The target is a DUF664 domain-containing protein from Glutamicibacter; DUF stands for "domain of unknown function". The sequence modelled here may be only one domain of it.

Target sequence: MHTEIPDLLDALGDSRSLLREAYVDLDEQGFTHRPHPGGPSLQDPLRLAIELELGWCALITHGERAQDTQPSVATASSLTAALQQYALVAAATDALISSLTVFDRRLSVPPTPWTPPGSTWSLRRVIAHLITQTAFQAGQAQTLRAGLAAAASGS

The binder is a nanobody, a single antibody domain that mostly reaches its target through three loops, CDR1 to CDR3. Residues are numbered straight along each chain, not by an antibody scheme.

Starting binder sequence: QVQLVESGGGSVQAGGSLRLSCAASGNTSDVYVFGWFRQGPGKEREGVASILSKNGHTYYTDSVKGRFTISQDNAKNTIYLQMNSLKPEDTAMYFCAGLSLSGIGSRGVTGEVYWGRGTQVTVSS

A model of the two together, with the target as the first chain:
Amino acid sequence: MHTEIPDLLDALGDSRSLLREAYVDLDEQGFTHRPHPGGPSLQDPLRLAIELELGWCALITHGERAQDTQPSVATASSLTAALQQYALVAAATDALISSLTVFDRRLSVPPTPWTPPGSTWSLRRVIAHLITQTAFQAGQAQTLRAGLAAAASGS
Amino acid sequence: QVQLVESGGGSVQAGGSLRLSCAASGNTSDVYVFGWFRQGPGKEREGVASILSKNGHTYYTDSVKGRFTISQDNAKNTIYLQMNSLKPEDTAMYFCAGLSLSGIGSRGVTGEVYWGRGTQVTVSS
Repeated sequence: MHTEIPDLLDALGDSRSLLREAYVDLDEQGFTHRPHPGGPSLQDPLRLAIELELGWCALITHGERAQDTQPSVATASSLTAALQQYALVAAATDALISSLTVFDRRLSVPPTPWTPPGSTWSLRRVIAHLITQTAFQAGQAQTLRAGLAAAASGS
Repeated sequence: QVQLVESGGGSVQAGGSLRLSCAASGNTSDVYVFGWFRQGPGKEREGVASILSKNGHTYYTDSVKGRFTISQDNAKNTIYLQMNSLKPEDTAMYFCAGLSLSGIGSRGVTGEVYWGRGTQVTVSS
């Protein structure tokens, strides 16, 4: 009997906490500001983290029917609304992970620059992907947040 | 579109029980997960419990495990939160939420989040 579920949920939760830290005490101007034309705002890492979880959970749940899924969420009206979207998506992911009983089940995955067409991953590997990609978005968000503090120039 | 309406909130003494209901209507067949969230005075909204719509699997935050039970009645399109052994720190506005995924099996999949208006739960010492 495997007890990996608590550890995996903890690791994913840690990654989400790192992401959320970038948004503490952030106002709407900071959330929507784009320091460079055509570049990201703090809206982007949060949206991408939400879509990451939606897409992979759809793939886990529906298999090949969801292979071509390109998930999106309705644009949140505010930072508070976006964080509430994230909380619900996170709850959905945690419920799904808690329901998994066979981690070696193979899943056909979409091609990426790192994976040849026809690649398969175990469900364990998919959950690891959620962890690493959430942490990646957290890093992007923390960098964007640090840029806002520097631009404020001690005002 | 999905509408969510909570009921069953109220005031109760510590140690008591309440059962919250969330009536779901509209295109509920696309809803992937239902959840209960709560927001206490001066606090951020936090997840409490969730249920996967199709298989009924549940998840609970640690602070409510063993005391709260989420369930669904598909015939009534209703999601319940049975709250037992209530504590003053459970005092909050409780919200029902739903996440839908539409377009599964096509190139575009859209996720939409729905919230109810909330129902107040107050637990006195």

The modelled site on the target is mostly helical. Its helices present nonpolar residues such as L54, A58, L88, A92 and L96, with polar ones such as T61, H62 and R65 among them. Beside them runs an extended stretch, Q70 to S72, with exposed backbone. In the starting design, the binder's CDR1 and CDR2 lie over A91 to S99, while CDR3 covers L88 and pairs its backbone with the extended stretch.

All structures here are computed, and each edit's effect is inferred from how favorably a structure prediction model rates the interface. Nothing has been measured, so whether any of these designs binds is unknown. Each variant is compared with the reference, the best design so far.

### Variant 1: I104→M

This edit swaps one nonpolar CDR3 side chain for a longer, more flexible one. It ranks worse, so the starting design remains the reference. There, I104 packs against the target's H62. With M104 the model settles on no reliable placement, so there are no new contacts to read. The extra flexibility may make the loop harder to place.

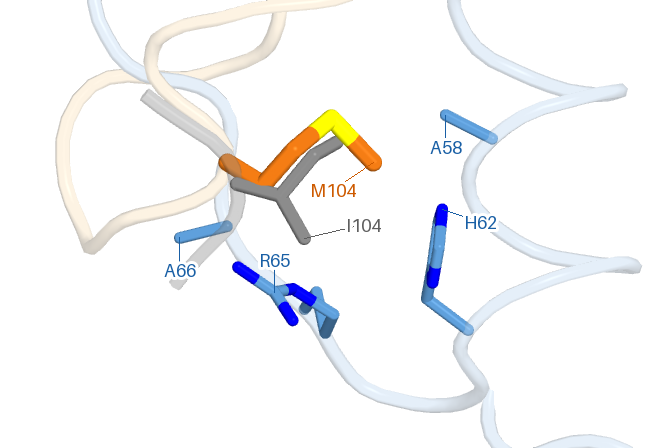
Close-up of I104→M near target residues A58, H62, R65 and A66, with the old side chain gray, the new one orange and the target blue. Here and below, any dashes link polar atoms that lie close in one sampled model; the text goes by what most predictions agree on, which may be fewer bonds.

### Variant 2: L52→I and G105→I

One edit reshapes a nonpolar CDR2 side chain; the other gives a CDR3 glycine a bulky one. Together they are disfavored by the calculation, and the reference stands. L52 packs on the target's A95 and L96, while G105 forms a backbone-to-backbone hydrogen bond with R65. Neither contact can be traced in the variant, whose pose is uncertain. Added bulk at 105 could be a problem, but the pair cannot be separated.

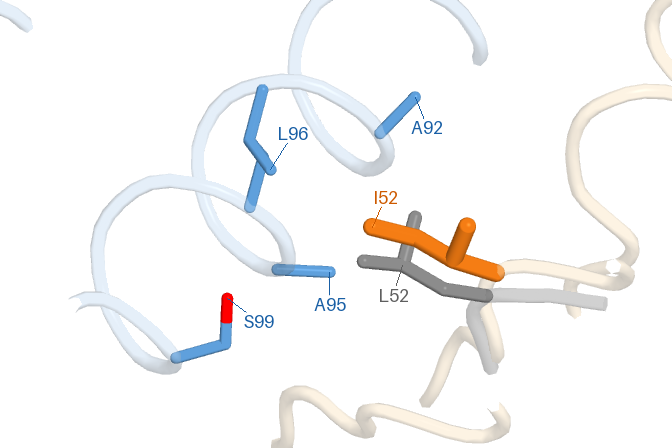
Close-up of L52→I beside target residues A92, A95, L96 and S99.

### Variant 3: Y32→K and A97→V

Here a CDR1 aromatic becomes a charged lysine, and a small CDR3 alanine gains bulk. The double variant is a poorer predicted binder and is not carried forward. In the reference, Y32 hydrogen-bonds to the target's T61 and packs on A92, while A97 packs on L88. The model finds no dependable pose for the replacements. A charge facing nonpolar A92 is a plausible cost, though V97 may share the blame.

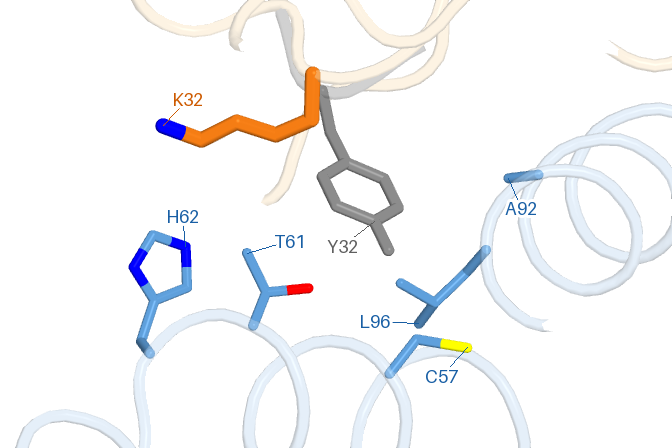
Close-up of Y32→K, laid onto the earlier design's pose, with target residues C57, T61, H62, A92 and L96.

### Variant 4: T58→P

Proline replaces threonine in CDR2, and predicted affinity increases. This variant becomes the reference. T58 has no steady contact with the target, and P58 only grazes S98. Next to it, however, H57 gains a hydrogen bond to the S98 side chain. Proline is rigid, so it may help hold the loop in a suitable shape; its own contacts are too slight to explain the gain.

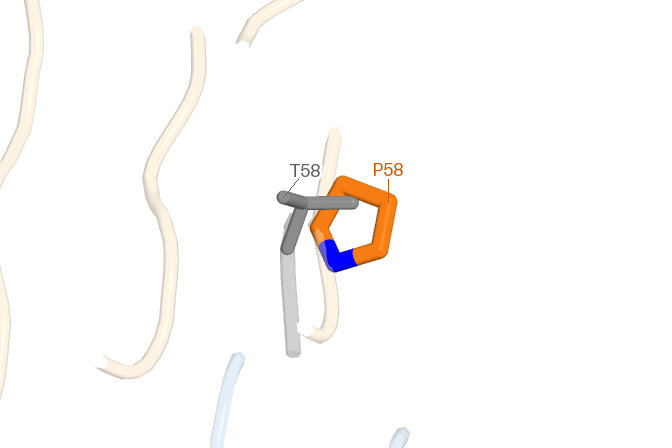
Close-up of T58→P, where no target residue is close enough to be drawn.

### Variant 5: S50→N and L52→G

Both edits are in CDR2: a small polar residue grows, and a leucine loses its side chain. The pair is predicted to bind far more weakly, leaving the P58 design as the reference. Before the edits, S50 hydrogen-bonds to the backbone of the target's A91, and L52 packs on A95 and L96. Afterwards no confident arrangement emerges. Glycine cannot supply leucine's nonpolar packing, a likely part of the loss, but N50's share is unknown.

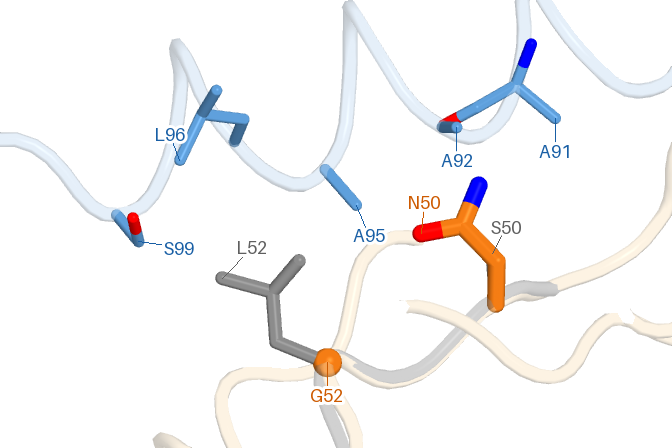
Close-up of S50→N and L52→G, laid onto the earlier design's pose, with target residues A91, A92, A95, L96 and S99.

### Variant 6: R107→I

A charged CDR3 side chain becomes a nonpolar one, and the variant ranks worse. The reference does not change. Residue 107 keeps its backbone-to-backbone hydrogen bond with the target's Q70, as the side chain is not needed for it. The visible loss is in CDR2, where H57 no longer hydrogen-bonds to the S98 side chain. Why an edit at 107 should do that is not clear from the contacts.

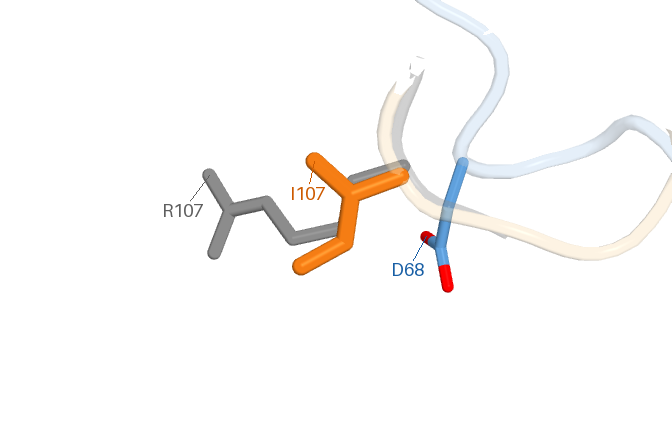
Close-up of R107→I near target residue D68.

### Variant 7: Y32→F

This edit removes only the hydroxyl group from the CDR1 tyrosine. The calculation favors it by a large margin, and F32 joins P58 in the new reference. Y32 packs on the target's A92; F32 packs on C57, T61, A92 and L96, and L101 in CDR3 now packs on L54. Two hydrogen bonds disappear, from S50 to the backbone of A91 and from H57 to the backbone of S98. The likely reason for the net gain is that a fully nonpolar ring suits this largely nonpolar patch better.

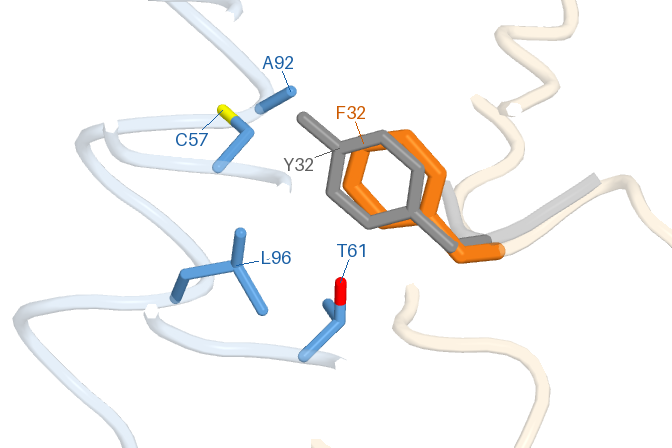
Close-up of Y32→F against target residues C57, T61, A92 and L96.

### Variant 8: S50→Y

A small CDR2 serine becomes a large aromatic. Predicted affinity decreases sharply, so S50 stays in the reference. S50 makes only light contact with the target's A91 and A95, whereas Y50 packs on L88 and A91. That gain comes with losses around it: F32 no longer packs on T61, H57 loses its hydrogen bond to the S98 side chain, and Y59 stops packing on S98. Tyrosine's bulk probably disturbs its neighbors.

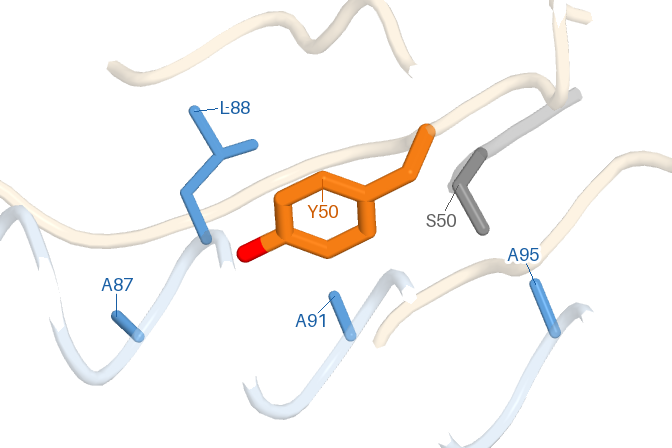
Close-up of S50→Y with target residues A87, L88, A91 and A95.

### Variant 9: A97→L

Alanine gives way to the larger leucine in CDR3, and the result is a much poorer predicted binder. The reference is retained. A97 packs on the target's L88, but L97 yields no trustworthy pose. Both residues are nonpolar, so size is the likelier problem.

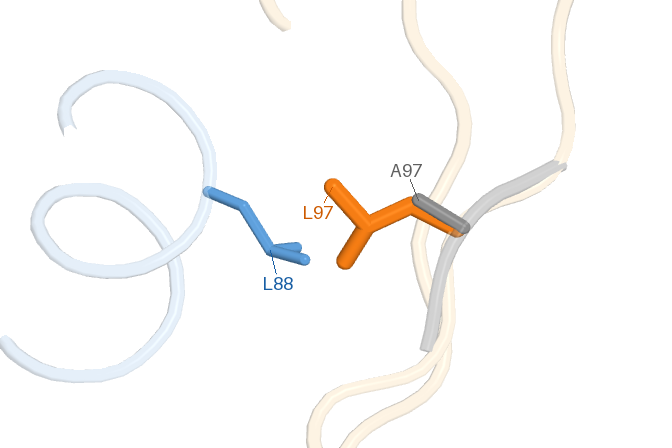
Close-up of A97→L, laid onto the earlier design's pose, beside target residue L88.

### Variant 10: G108→R and V113→A

In CDR3, a glycine gains a long charged side chain and a valine is trimmed to alanine. The combination is predicted to bind more tightly and becomes the reference. G108 hardly meets the target's Q70, while R108 packs on S72. V113 packs on L88, a contact that A113 mostly gives up, but the framework residue W115 now packs there. Longer reach at 108 and more room near W115 could both help; the two effects are not isolated.

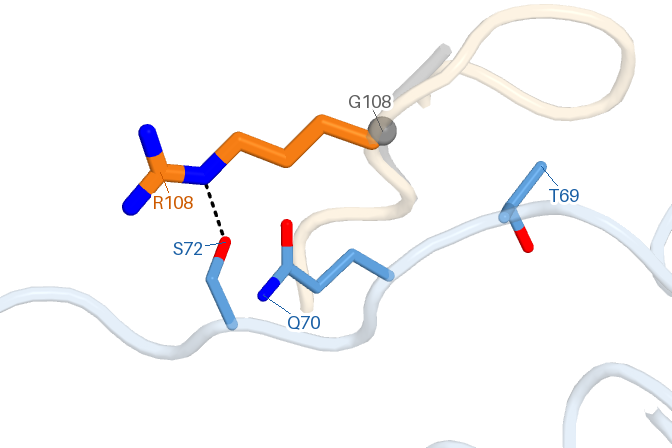
Close-up of G108→R near target residues T69, Q70 and S72.

### Variant 11: A97→L

The same edit as in variant 9 is now made beside R108 and A113. It again ranks far worse, and A97 stays. As before, alanine's packing on the target's L88 gives way to an unresolved pose. The smaller A113 does not rescue leucine, which remains consistent with a size limit at 97.

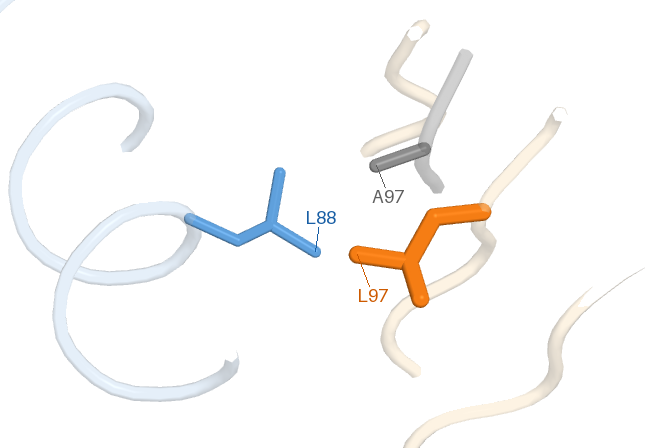
Close-up of A97→L beside target residue L88, in the design that carries R108 and A113.

### Variant 12: L99→N

A nonpolar CDR3 leucine becomes a polar asparagine, and the calculation strongly disfavors it. Nothing is carried forward. L99 packs on the target's L88 and V89. N99 keeps L88, loses V89 and gains a hydrogen bond to Q85, on which A113 now packs too. Meanwhile F32 loses T61, H57 its hydrogen bond to the S98 side chain, and Y59 its packing on S98. A polar group seems a poor trade for nonpolar packing here.

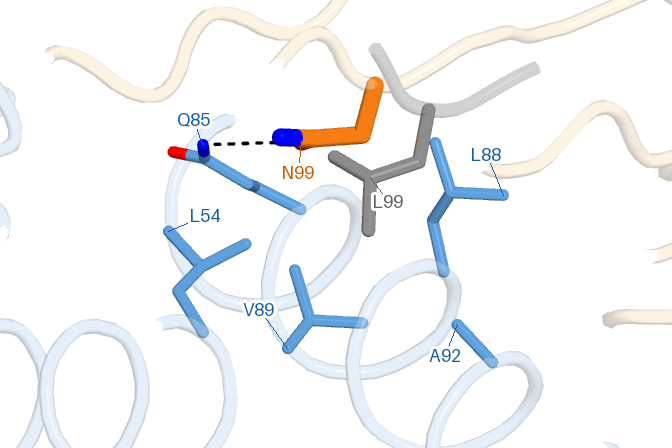
Close-up of L99→N with target residues L54, Q85, L88, V89 and A92.

### Variant 13: H57→Y

This CDR2 edit exchanges one ring-bearing polar residue for another. It ranks about the same, so H57 is kept. Histidine packs on the target's S98 and S99 and hydrogen-bonds to both backbones and to the S98 side chain. Tyrosine keeps the packing and the bond to the S98 backbone. Since both side chains combine a ring with hydrogen-bonding ability, the similar result is reasonable.

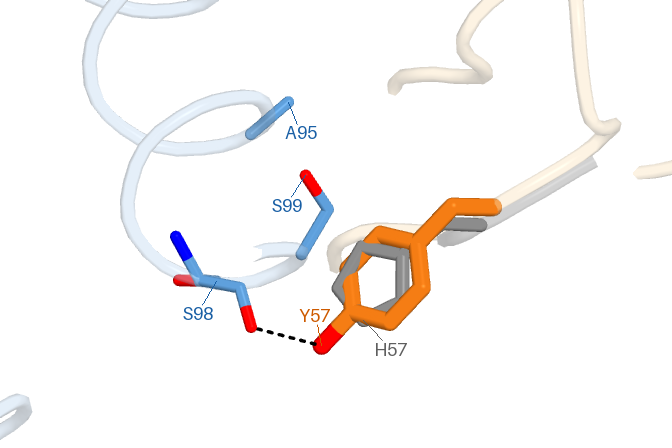
Close-up of H57→Y at target residues A95, S98 and S99.

### Variant 14: S50→N and Y114→T

Serine 50 is enlarged in CDR2 while a CDR3 tyrosine shrinks to threonine. The pair is a poorer predicted binder, and the reference holds. N50 packs on the target's A91, which S50 only brushes; residue 114 has just a marginal contact with L88 either way. The contacts do not explain the drop, nor show which edit causes it.

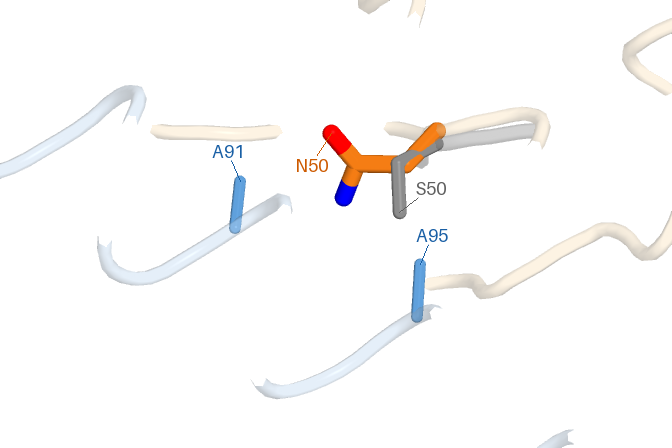
Close-up of S50→N near target residues A91 and A95.

### Variant 15: S106→H

A small polar CDR3 residue becomes a larger ring, with essentially no change in predicted affinity. S106 remains. Serine barely meets the target's T69, and histidine adds only a faint contact with Q67. A side chain so lightly engaged would be expected to matter little.

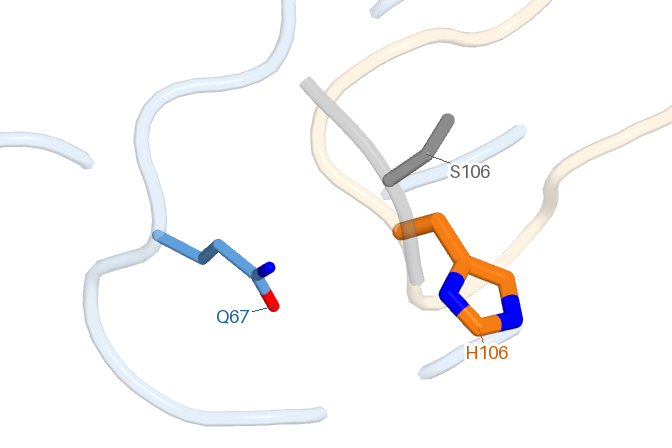
Close-up of S106→H near target residue Q67.

### Variant 16: F32→L

The CDR1 phenylalanine becomes a smaller, non-aromatic leucine. The two rank about level, so F32 stays. F32 packs on the target's C57, T61, A92 and L96, while L32 keeps only L96. The narrower contact carries no clear predicted penalty, which suggests that nonpolar character matters more here than an aromatic ring.

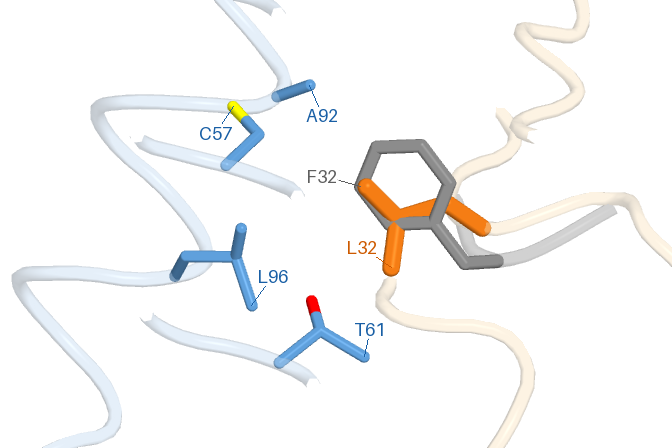
Close-up of F32→L against target residues C57, T61, A92 and L96.

### The best design

The best design overall is the reference from variant 10. It carries Y32→F, T58→P, G108→R and V113→A, and is predicted to bind far more tightly than the starting design.

Final binder sequence: QVQLVESGGGSVQAGGSLRLSCAASGNTSDVFVFGWFRQGPGKEREGVASILSKNGHPYYTDSVKGRFTISQDNAKNTIYLQMNSLKPEDTAMYFCAGLSLSGIGSRRVTGEAYWGRGTQVTVSS

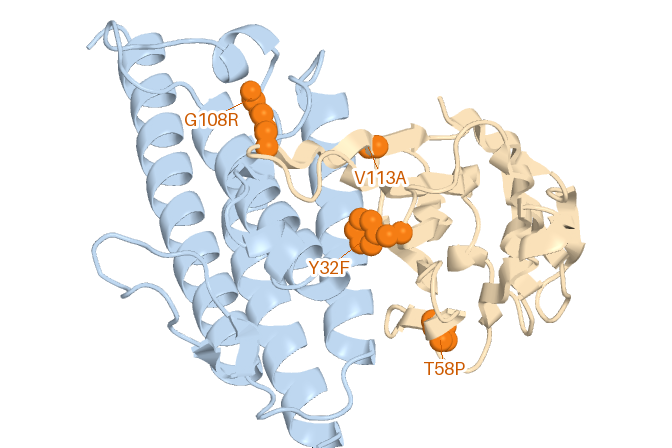
The whole final complex, with the target pale blue, the binder pale orange and the side chains that differ from the start as orange spheres.

### What this target wants from a binder

The predictions favor a nonpolar CDR1 residue at 32, facing the target's A92 and L96. Phenylalanine and leucine rank alike there, and both sit above tyrosine. Lysine fares poorly, though only in a pair.

In CDR3, they favor a compact alanine at 97 and a nonpolar leucine at 99, both against L88. Leucine at 97 fails twice, and asparagine at 99 is costly. Isoleucine at 104 is preferred to methionine.

In CDR2, L52 supplies nonpolar packing on A95 and L96; both replacements rank worse, but always alongside another edit. Position 50 seems to want a small serine: tyrosine is clearly disfavored, and asparagine appears only in losing pairs. At 57, a ring that can hydrogen-bond suits S98 and S99, as histidine or tyrosine. Proline at 58 helps despite touching little.

Along Q70 to S72, the CDR3 backbone does much of the work, yet R107 is still preferred to isoleucine. R108 and A113 help as a pair, with their separate shares unknown, while 106 tolerates change. Above all, the predictions advise against bulk at 50 or 97 and polarity at 99, even where such an edit adds a contact of its own.